Fitting an antibody to ADP-ribosylation/crystallin J1

This site on ADP-ribosylation/crystallin J1 mixes exposed aromatic and aliphatic side chains with glutamates and arginines. A binder, here an antibody Fv, must cover the nonpolar surfaces while accommodating the charges beside them. Every structure and binding outcome below is a computed prediction, not a measurement.

Target sequence: MKSDRTAQTPPTTTLWRPTGPQELALVEAADWRAWPPRLPEQPIFYPVLNEDYAIRIARDWNVPASGVGYVTRFEADTAFLARYPVQQAGGRTILELWVPAEELGEFNRHIVGRIEVVHEFRPQS

Starting design: VH: EVQLVQSGAEVKKPGSSVKVSCKASGGSEETYSDSWVRQAPGQGLEWMGVINPLFGTTNYAQKFQGRVTITADESTSTAYMELSSLRSEDTAVYYCARSYGTGTAFFSWGQGTLVTVSS VL: NFMLTQPHSVSESPGKTVTISCTRSSGSITDSSVQWYQQRPGSAPTTVIYETKRRLSGVPDRFSGSIDSSSNSASLTISGLKTEDEADYYCQSYDDDNDEIVFGGGTKLTVL

This is the structural model for those sequences.
Amino acid sequence: MKSDRTAQTPPTTTLWRPTGPQELALVEAADWRAWPPRLPEQPIFYPVLNEDYAIRIARDWNVPASGVGYVTRFEADTAFLARYPVQQAGGRTILELWVPAEELGEFNRHIVGRIEVVHEFRPQS
Amino acid sequence: EVQLVQSGAEVKKPGSSVKVSCKASGGSEETYSDSWVRQAPGQGLEWMGVINPLFGTTNYAQKFQGRVTITADESTSTAYMELSSLRSEDTAVYYCARSYGTGTAFFSWGQGTLVTVSS
Amino acid sequence: NFMLTQPHSVSESPGKTVTISCTRSSGSITDSSVQWYQQRPGSAPTTVIYETKRRLSGVPDRFSGSIDSSSNSASLTISGLKTEDEADYYCQSYDDDNDEIVFGGGTKLTVL
Repeated sequence: MKSDRTAQTPPTTTLWRPTGPQELALVEAADWRAWPPRLPEQPIFYPVLNEDYAIRIARDWNVPASGVGYVTRFEADTAFLARYPVQQAGGRTILELWVPAEELGEFNRHIVGRIEVVHEFRPQS
Repeated sequence: EVQLVQSGAEVKKPGSSVKVSCKASGGSEETYSDSWVRQAPGQGLEWMGVINPLFGTTNYAQKFQGRVTITADESTSTAYMELSSLRSEDTAVYYCARSYGTGTAFFSWGQGTLVTVSS
Repeated sequence: NFMLTQPHSVSESPGKTVTISCTRSSGSITDSSVQWYQQRPGSAPTTVIYETKRRLSGVPDRFSGSIDSSSNSASLTISGLKTEDEADYYCQSYDDDNDEIVFGGGTKLTVL
């Protein structure tokens, strides 16, 4: 029987998401396997394709807004992600995907492994 | 959910300036940009400009270049639009509107601020 | 610099279907997404359609967005018209060359 599904995984793409303590608590409550549903007036989930962009948001946006900023990292099936055109703003490293709220449940099922916190930023005194 | 609450109506004389505020409340952790859109009585929507606080950048519609200044105070979650050298055709309802990430769609709108310019 | 042209007004009876067009004057309608907003008298606009054909949560599925490359236009289609749909409707896109938001002139929908 060939039940070892982890030995022959499809190609994955690394994604990052800068976030604050409120969203991170919900990710933790989902055992680090899923992003929470979107609010009605925020119908798009924005993972990013560059770690430096995520760091900039966590440090320069989340810290002032929430007192702490996190950079998370996760893998998702590359073939599934092909449905989302990469969106660019500013320089060549400012890259994100736009995942509509109604597709987030399916997106979560294409996350491979766990969502990991890879940076934490706090205010300097 | 994010709510955008604007300052109250204003009556101004020609040649003066007005500064309208837009305060955000709610638990949004997404990056955003705030635009200002106006609507003269009986007219359509007219985009004036945008501020992106993450990049520290503003961009103004060519029509308003030199008269409009858009700023933000991140400590109070408030954006501001100042329009100078007012004339009667600047009488309008002024809206703030929020887009998220790199998107150009507006998903939240303020309630509007009537600015009346009369002699 | 491009313009988005909408009919000034459209009308139709309850239960019927109406289509509101939004024609782009230069460049391709497919170059940027098209949004649609509803504005009732005395109220701020609200978002109906984003990214050309996606409905915002809470918007009835009788509202739909589409594009037609051959006429260089986007359309908002409202089926099963109700009297509550009577409002002004604006299309909106983005001018990449000038970094500006562009609104259509607006369409008054009357439900007779």

The prefixes H: and L: mark the antibody's heavy and light chains, and unprefixed residues belong to the target. Numbering is sequential along each chain. Each variant is compared with the working design, the best found so far.

The first substitution, H:S108D, replaces a CDR-H3 serine that only grazes E41. It likely disfavors complex formation strongly, and no reliable bound structure emerges. Aspartate may be too large here, and its charge could also repel E41.

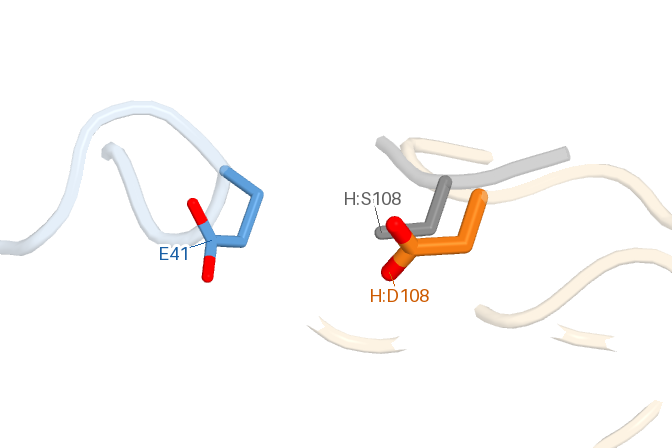
H:S108D beside E41, with the old side chain gray, the new one orange and the target blue. Only one of the repeated predictions is pictured each time, with dashes for its possible hydrogen bonds; only those that persist from model to model count as bonds in the text.

H:Y32D removes a CDR-H1 ring resting against W61, while H:G101L adds a side chain where CDR-H3 brushes Y46 and E96. Given both, the binder will likely bind much worse. Its placement becomes uncertain. Lost aromatic packing or crowding at the glycine could be responsible.

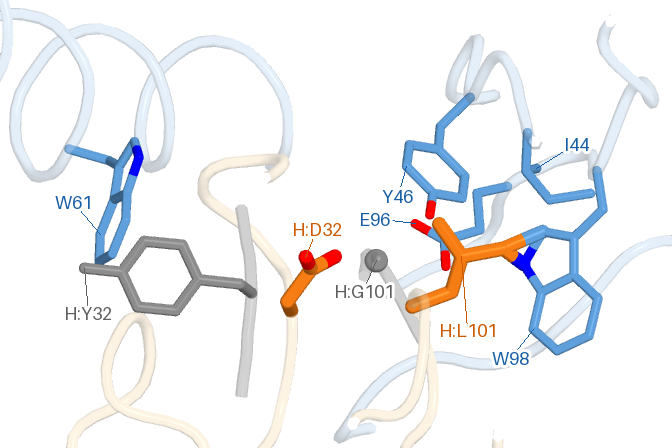
H:G101L and H:Y32D with Y46, W61 and E96.

H:F107S replaces a CDR-H3 ring lying against P43 and I44, and L:E51A shortens a CDR-L2 side chain touching W98. Checked computationally, the pair looks like a downgrade. The new contacts cannot be assigned, but both smaller residues may leave nonpolar surface uncovered.

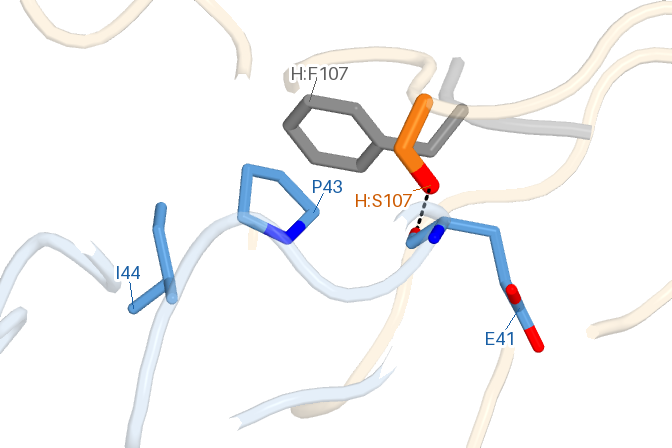
H:F107S with E41, P43 and I44.

H:S108R alters the serine near E41, and L:Y50K replaces a framework tyrosine covering P43 and I44. Introducing them is predicted to lower binding sharply, with no dependable geometry. Any attraction between arginine and E41 seems insufficient to offset the added bulk or the missing ring.

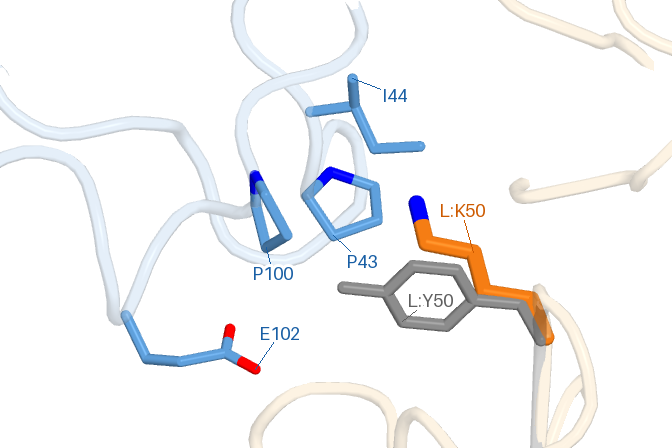
L:Y50K laid onto the earlier design's pose, with P43, I44, P100 and E102.

H:L54F enlarges a CDR-H2 leucine nestled against I57 and W61. This variant should bind less tightly than the working design, and its contacts are unresolved. Both residues are hydrophobic, so the likely issue is shape: a flat ring may not fit where a branched chain does.

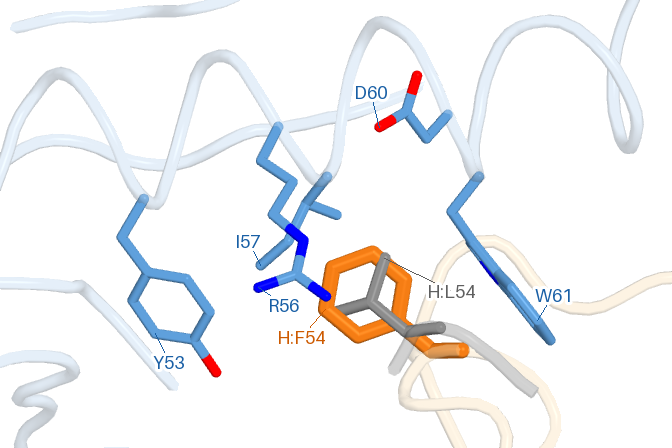
H:L54F with R56, I57, D60 and W61.

H:Y100R replaces a CDR-H3 tyrosine that lies against Q42 and Y46 and hydrogen-bonds to Y46 through the backbone. With this change, affinity will probably fall steeply. No convincing complex results. Flexible, charged arginine is presumably a poor substitute for the ring's packing surface.

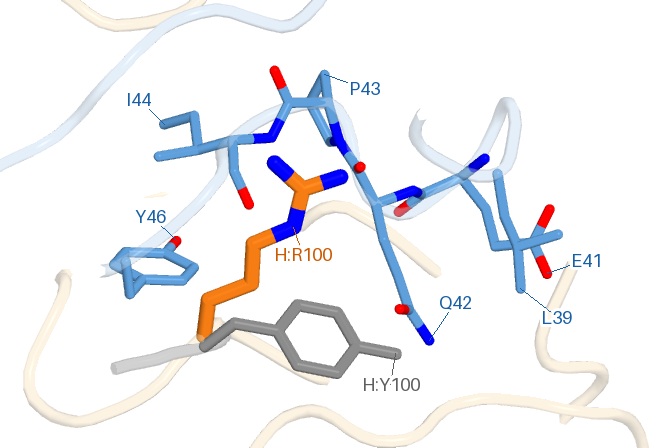
H:Y100R laid onto the earlier design's pose, with Q42, P43 and Y46.

H:S108Q and L:Y50N put neutral amides in place of the serine near E41 and the tyrosine against P43 and I44. Together they likely disfavor complex formation heavily, leaving the binding mode unclear. Added charge is therefore not needed for a loss here; bulk at H:108 or removal of the ring may suffice.

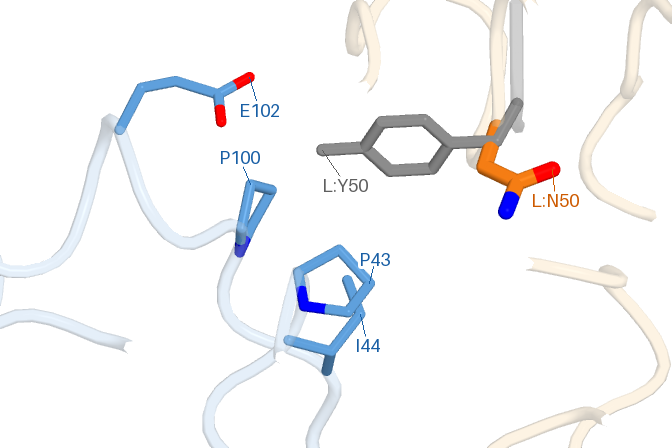
L:Y50N with P43, I44, P100 and E102.

H:T31I changes a CDR-H1 threonine touching I57 and W61. Given this substitution, the binder will likely bind about as well as before. Isoleucine keeps the same partners, and H:L54 gains contact with R56. Extra hydrophobicity seems tolerated but unrewarded, and the starting sequence remains the working design.

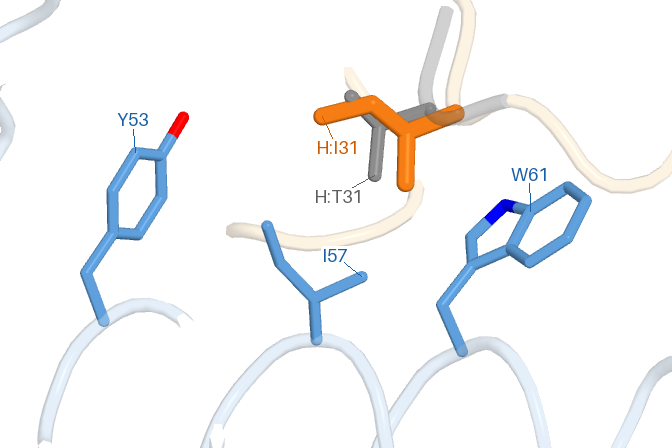
H:T31I with Y53, I57 and W61.

H:L54Y returns to the leucine against I57 and W61. In silico, it looks like a step down, with no trustworthy placement. Tyrosine fares like phenylalanine, supporting the inference that aromatic rings fit this position poorly.

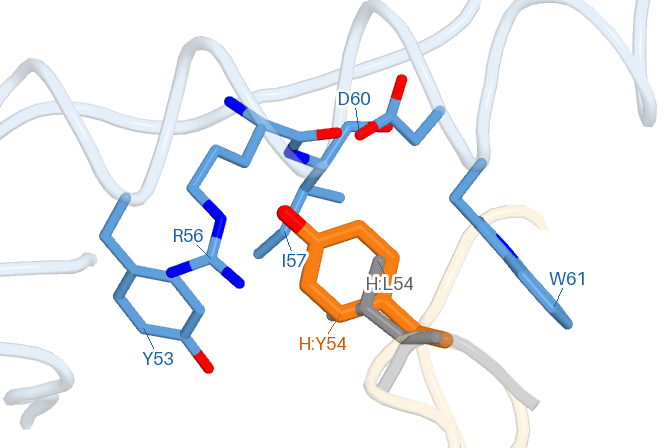
H:L54Y with R56, I57, D60 and W61.

H:Y100L removes the ring against Q42 and Y46. It comes with H:T102N, replacing a CDR-H3 threonine that touches A89 and E96 and hydrogen-bonds to E96 and W98. Introducing both is expected to lower binding, and the new contacts are uncertain. Leucine may cover less surface, or asparagine may fit less well than branched threonine.

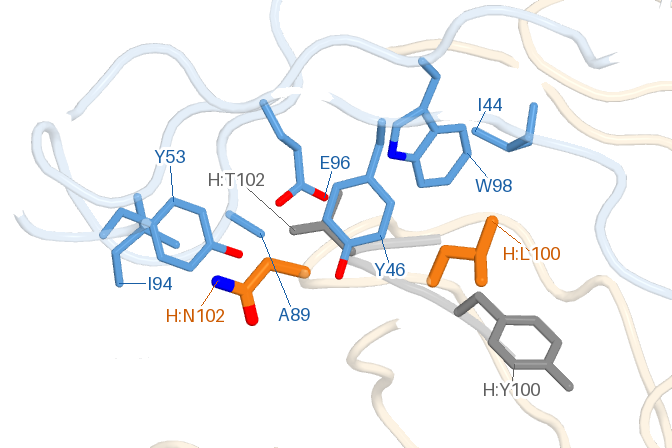
H:T102N and H:Y100L with Y46, A89, E96 and W98.

L:Y94N changes a CDR-L3 tyrosine with no persistent target contact. The variant should bind more tightly than the working design, and it is carried forward. Asparagine makes no lasting contact either. H:L54 gains R56, but it also does so with H:T31I to no benefit, so the contacts do not explain the improvement.

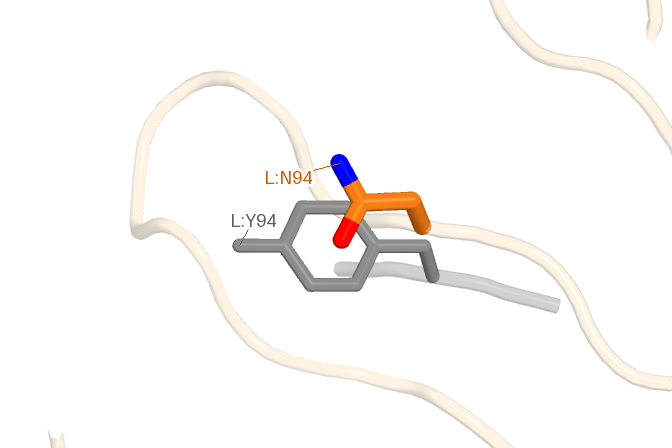
L:Y94N, with no target residue close enough to draw.

H:F55Y adds a hydroxyl to a CDR-H2 ring touching Y53, R56 and I94, while H:Y100A removes the ring against Q42 and Y46. With both, affinity will probably decrease greatly. No clear bound arrangement emerges. Every variant lacking H:Y100 loses ground, suggesting that its ring matters, although the new hydroxyl may also be costly.

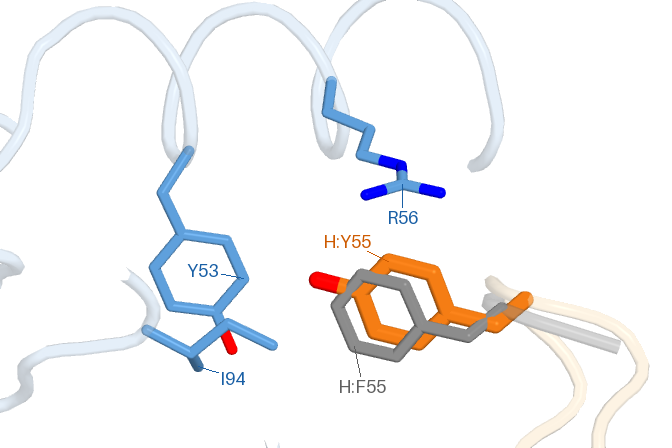
H:F55Y with Y53, R56 and I94.

H:N52F changes a CDR-H2 residue without a regular target partner, and H:T102V puts a methyl in place of the hydroxyl that bonds to E96 and W98. The pair likely favors complex formation strongly, and both join the working design.

H:V102 gives up the side-chain hydrogen bonds, keeps the backbone bond to E96, and extends its packing from A89 and E96 to Q87, Q88 and I94. Elsewhere, H:S28 packs against Q42, H:E29 gains a backbone hydrogen bond with W61, and H:E30 bonds to Y46. H:E1 no longer sits near the like-charged E41, although H:V2 loses its backbone bond to E41 and H:E29 leaves G20.

Valine preserves threonine's branched shape and is easier to bury, which may explain the contrast with the variant carrying asparagine. However, H:F52, still without a stable target contact, could be reshaping the loops, so neither substitution earns sole credit.

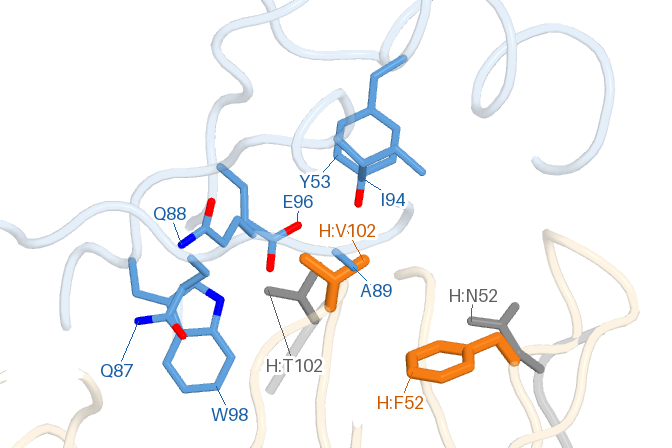
H:T102V and H:N52F with Q87, Q88, A89, I94, E96 and W98.

H:G101E replaces the glycine that now skims Y46, Y53 and E96. Given glutamate here, the binder will likely bind far worse, and it cannot be placed reliably. Together with the earlier leucine variant, this suggests little room for a side chain. Repulsion from E96 may add to the cost.

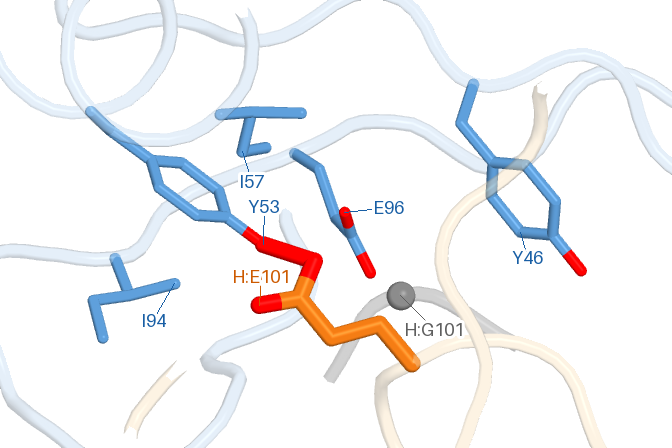
H:G101E with Y46, Y53 and E96.

H:G26K changes a CDR-H1 glycine at the edge of E41, while L:E51I replaces a glutamate that hydrogen-bonds to Q87 and touches W98. Checked computationally, the pair looks like an upgrade, and both are kept. H:K26 forms a salt bridge with E41, and L:I51 trades the Q87 bond for packing against P85 while retaining W98. H:L54 also reaches D60 and H:E74 meets W61, while H:S28 loses its packing against Q42. Charge pairing and better nonpolar coverage may both contribute.

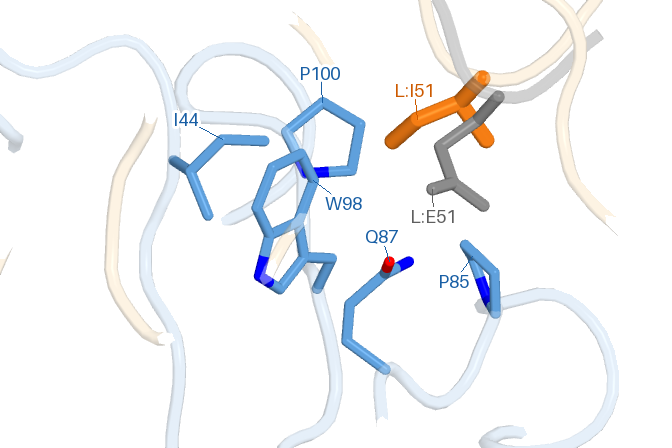
L:E51I with P85, Q87 and W98.

H:G103D alters a CDR-H3 glycine with a backbone hydrogen bond to E96, and H:F107V shrinks the side chain now spanning P43, I44 and W98. Introducing them is predicted to lower binding severely, and neither is kept. The geometry is uncertain, but an acid beside E96 and loss of the broad ring are both plausible causes.

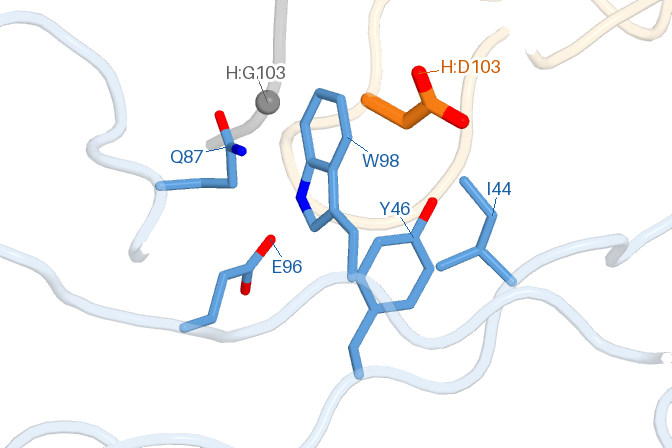
H:G103D with Q87, E96 and W98.

The best design overall carries L:Y94N, H:N52F, H:T102V, H:G26K and L:E51I. It is predicted to bind far better than the start, through a confidently modeled interface.

Final design: VH: EVQLVQSGAEVKKPGSSVKVSCKASKGSEETYSDSWVRQAPGQGLEWMGVIFPLFGTTNYAQKFQGRVTITADESTSTAYMELSSLRSEDTAVYYCARSYGVGTAFFSWGQGTLVTVSS VL: NFMLTQPHSVSESPGKTVTISCTRSSGSITDSSVQWYQQRPGSAPTTVIYITKRRLSGVPDRFSGSIDSSSNSASLTISGLKTEDEADYYCQSNDDDNDEIVFGGGTKLTVL

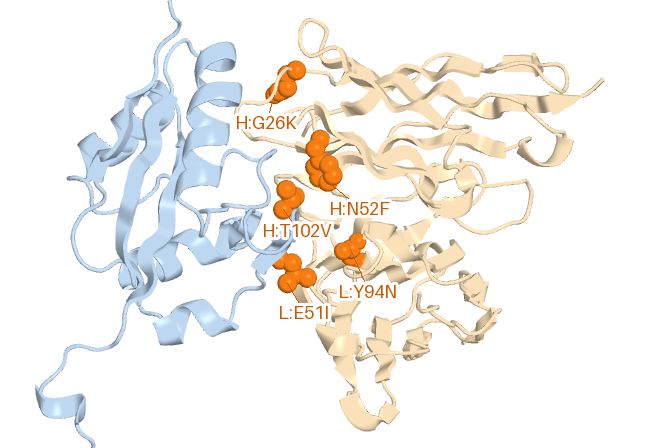
The whole final complex, with the target pale blue, the binder pale orange and side chains that differ from the start as orange spheres.

For this target, the predictions favor closely fitted nonpolar contacts. They prefer leucine to an aromatic residue at H:54, against I57 and W61, while H:31 accepts threonine or isoleucine. They favor keeping the rings of H:Y100, H:F107 and L:Y50 around P43 and I44, and that of H:F55 near Y53, although only H:Y100 is tested alone. In paired substitutions, they favor valine at H:102, near A89 and I94, with phenylalanine at H:52, and isoleucine at L:51, against P85 and W98, with lysine at H:26 opposite E41. Asparagine at L:94 is preferred for reasons that remain unclear.

The modeled interface also includes salt bridges from H:E30 to R17 and R38 and from L:R54 to E103, along with backbone hydrogen bonds between CDR-H3 and E96. The predictions favor leaving H:G101, H:G103 and H:S108 small, and they argue against adding acids beside E41 or E96 or stripping rings from the nonpolar patches.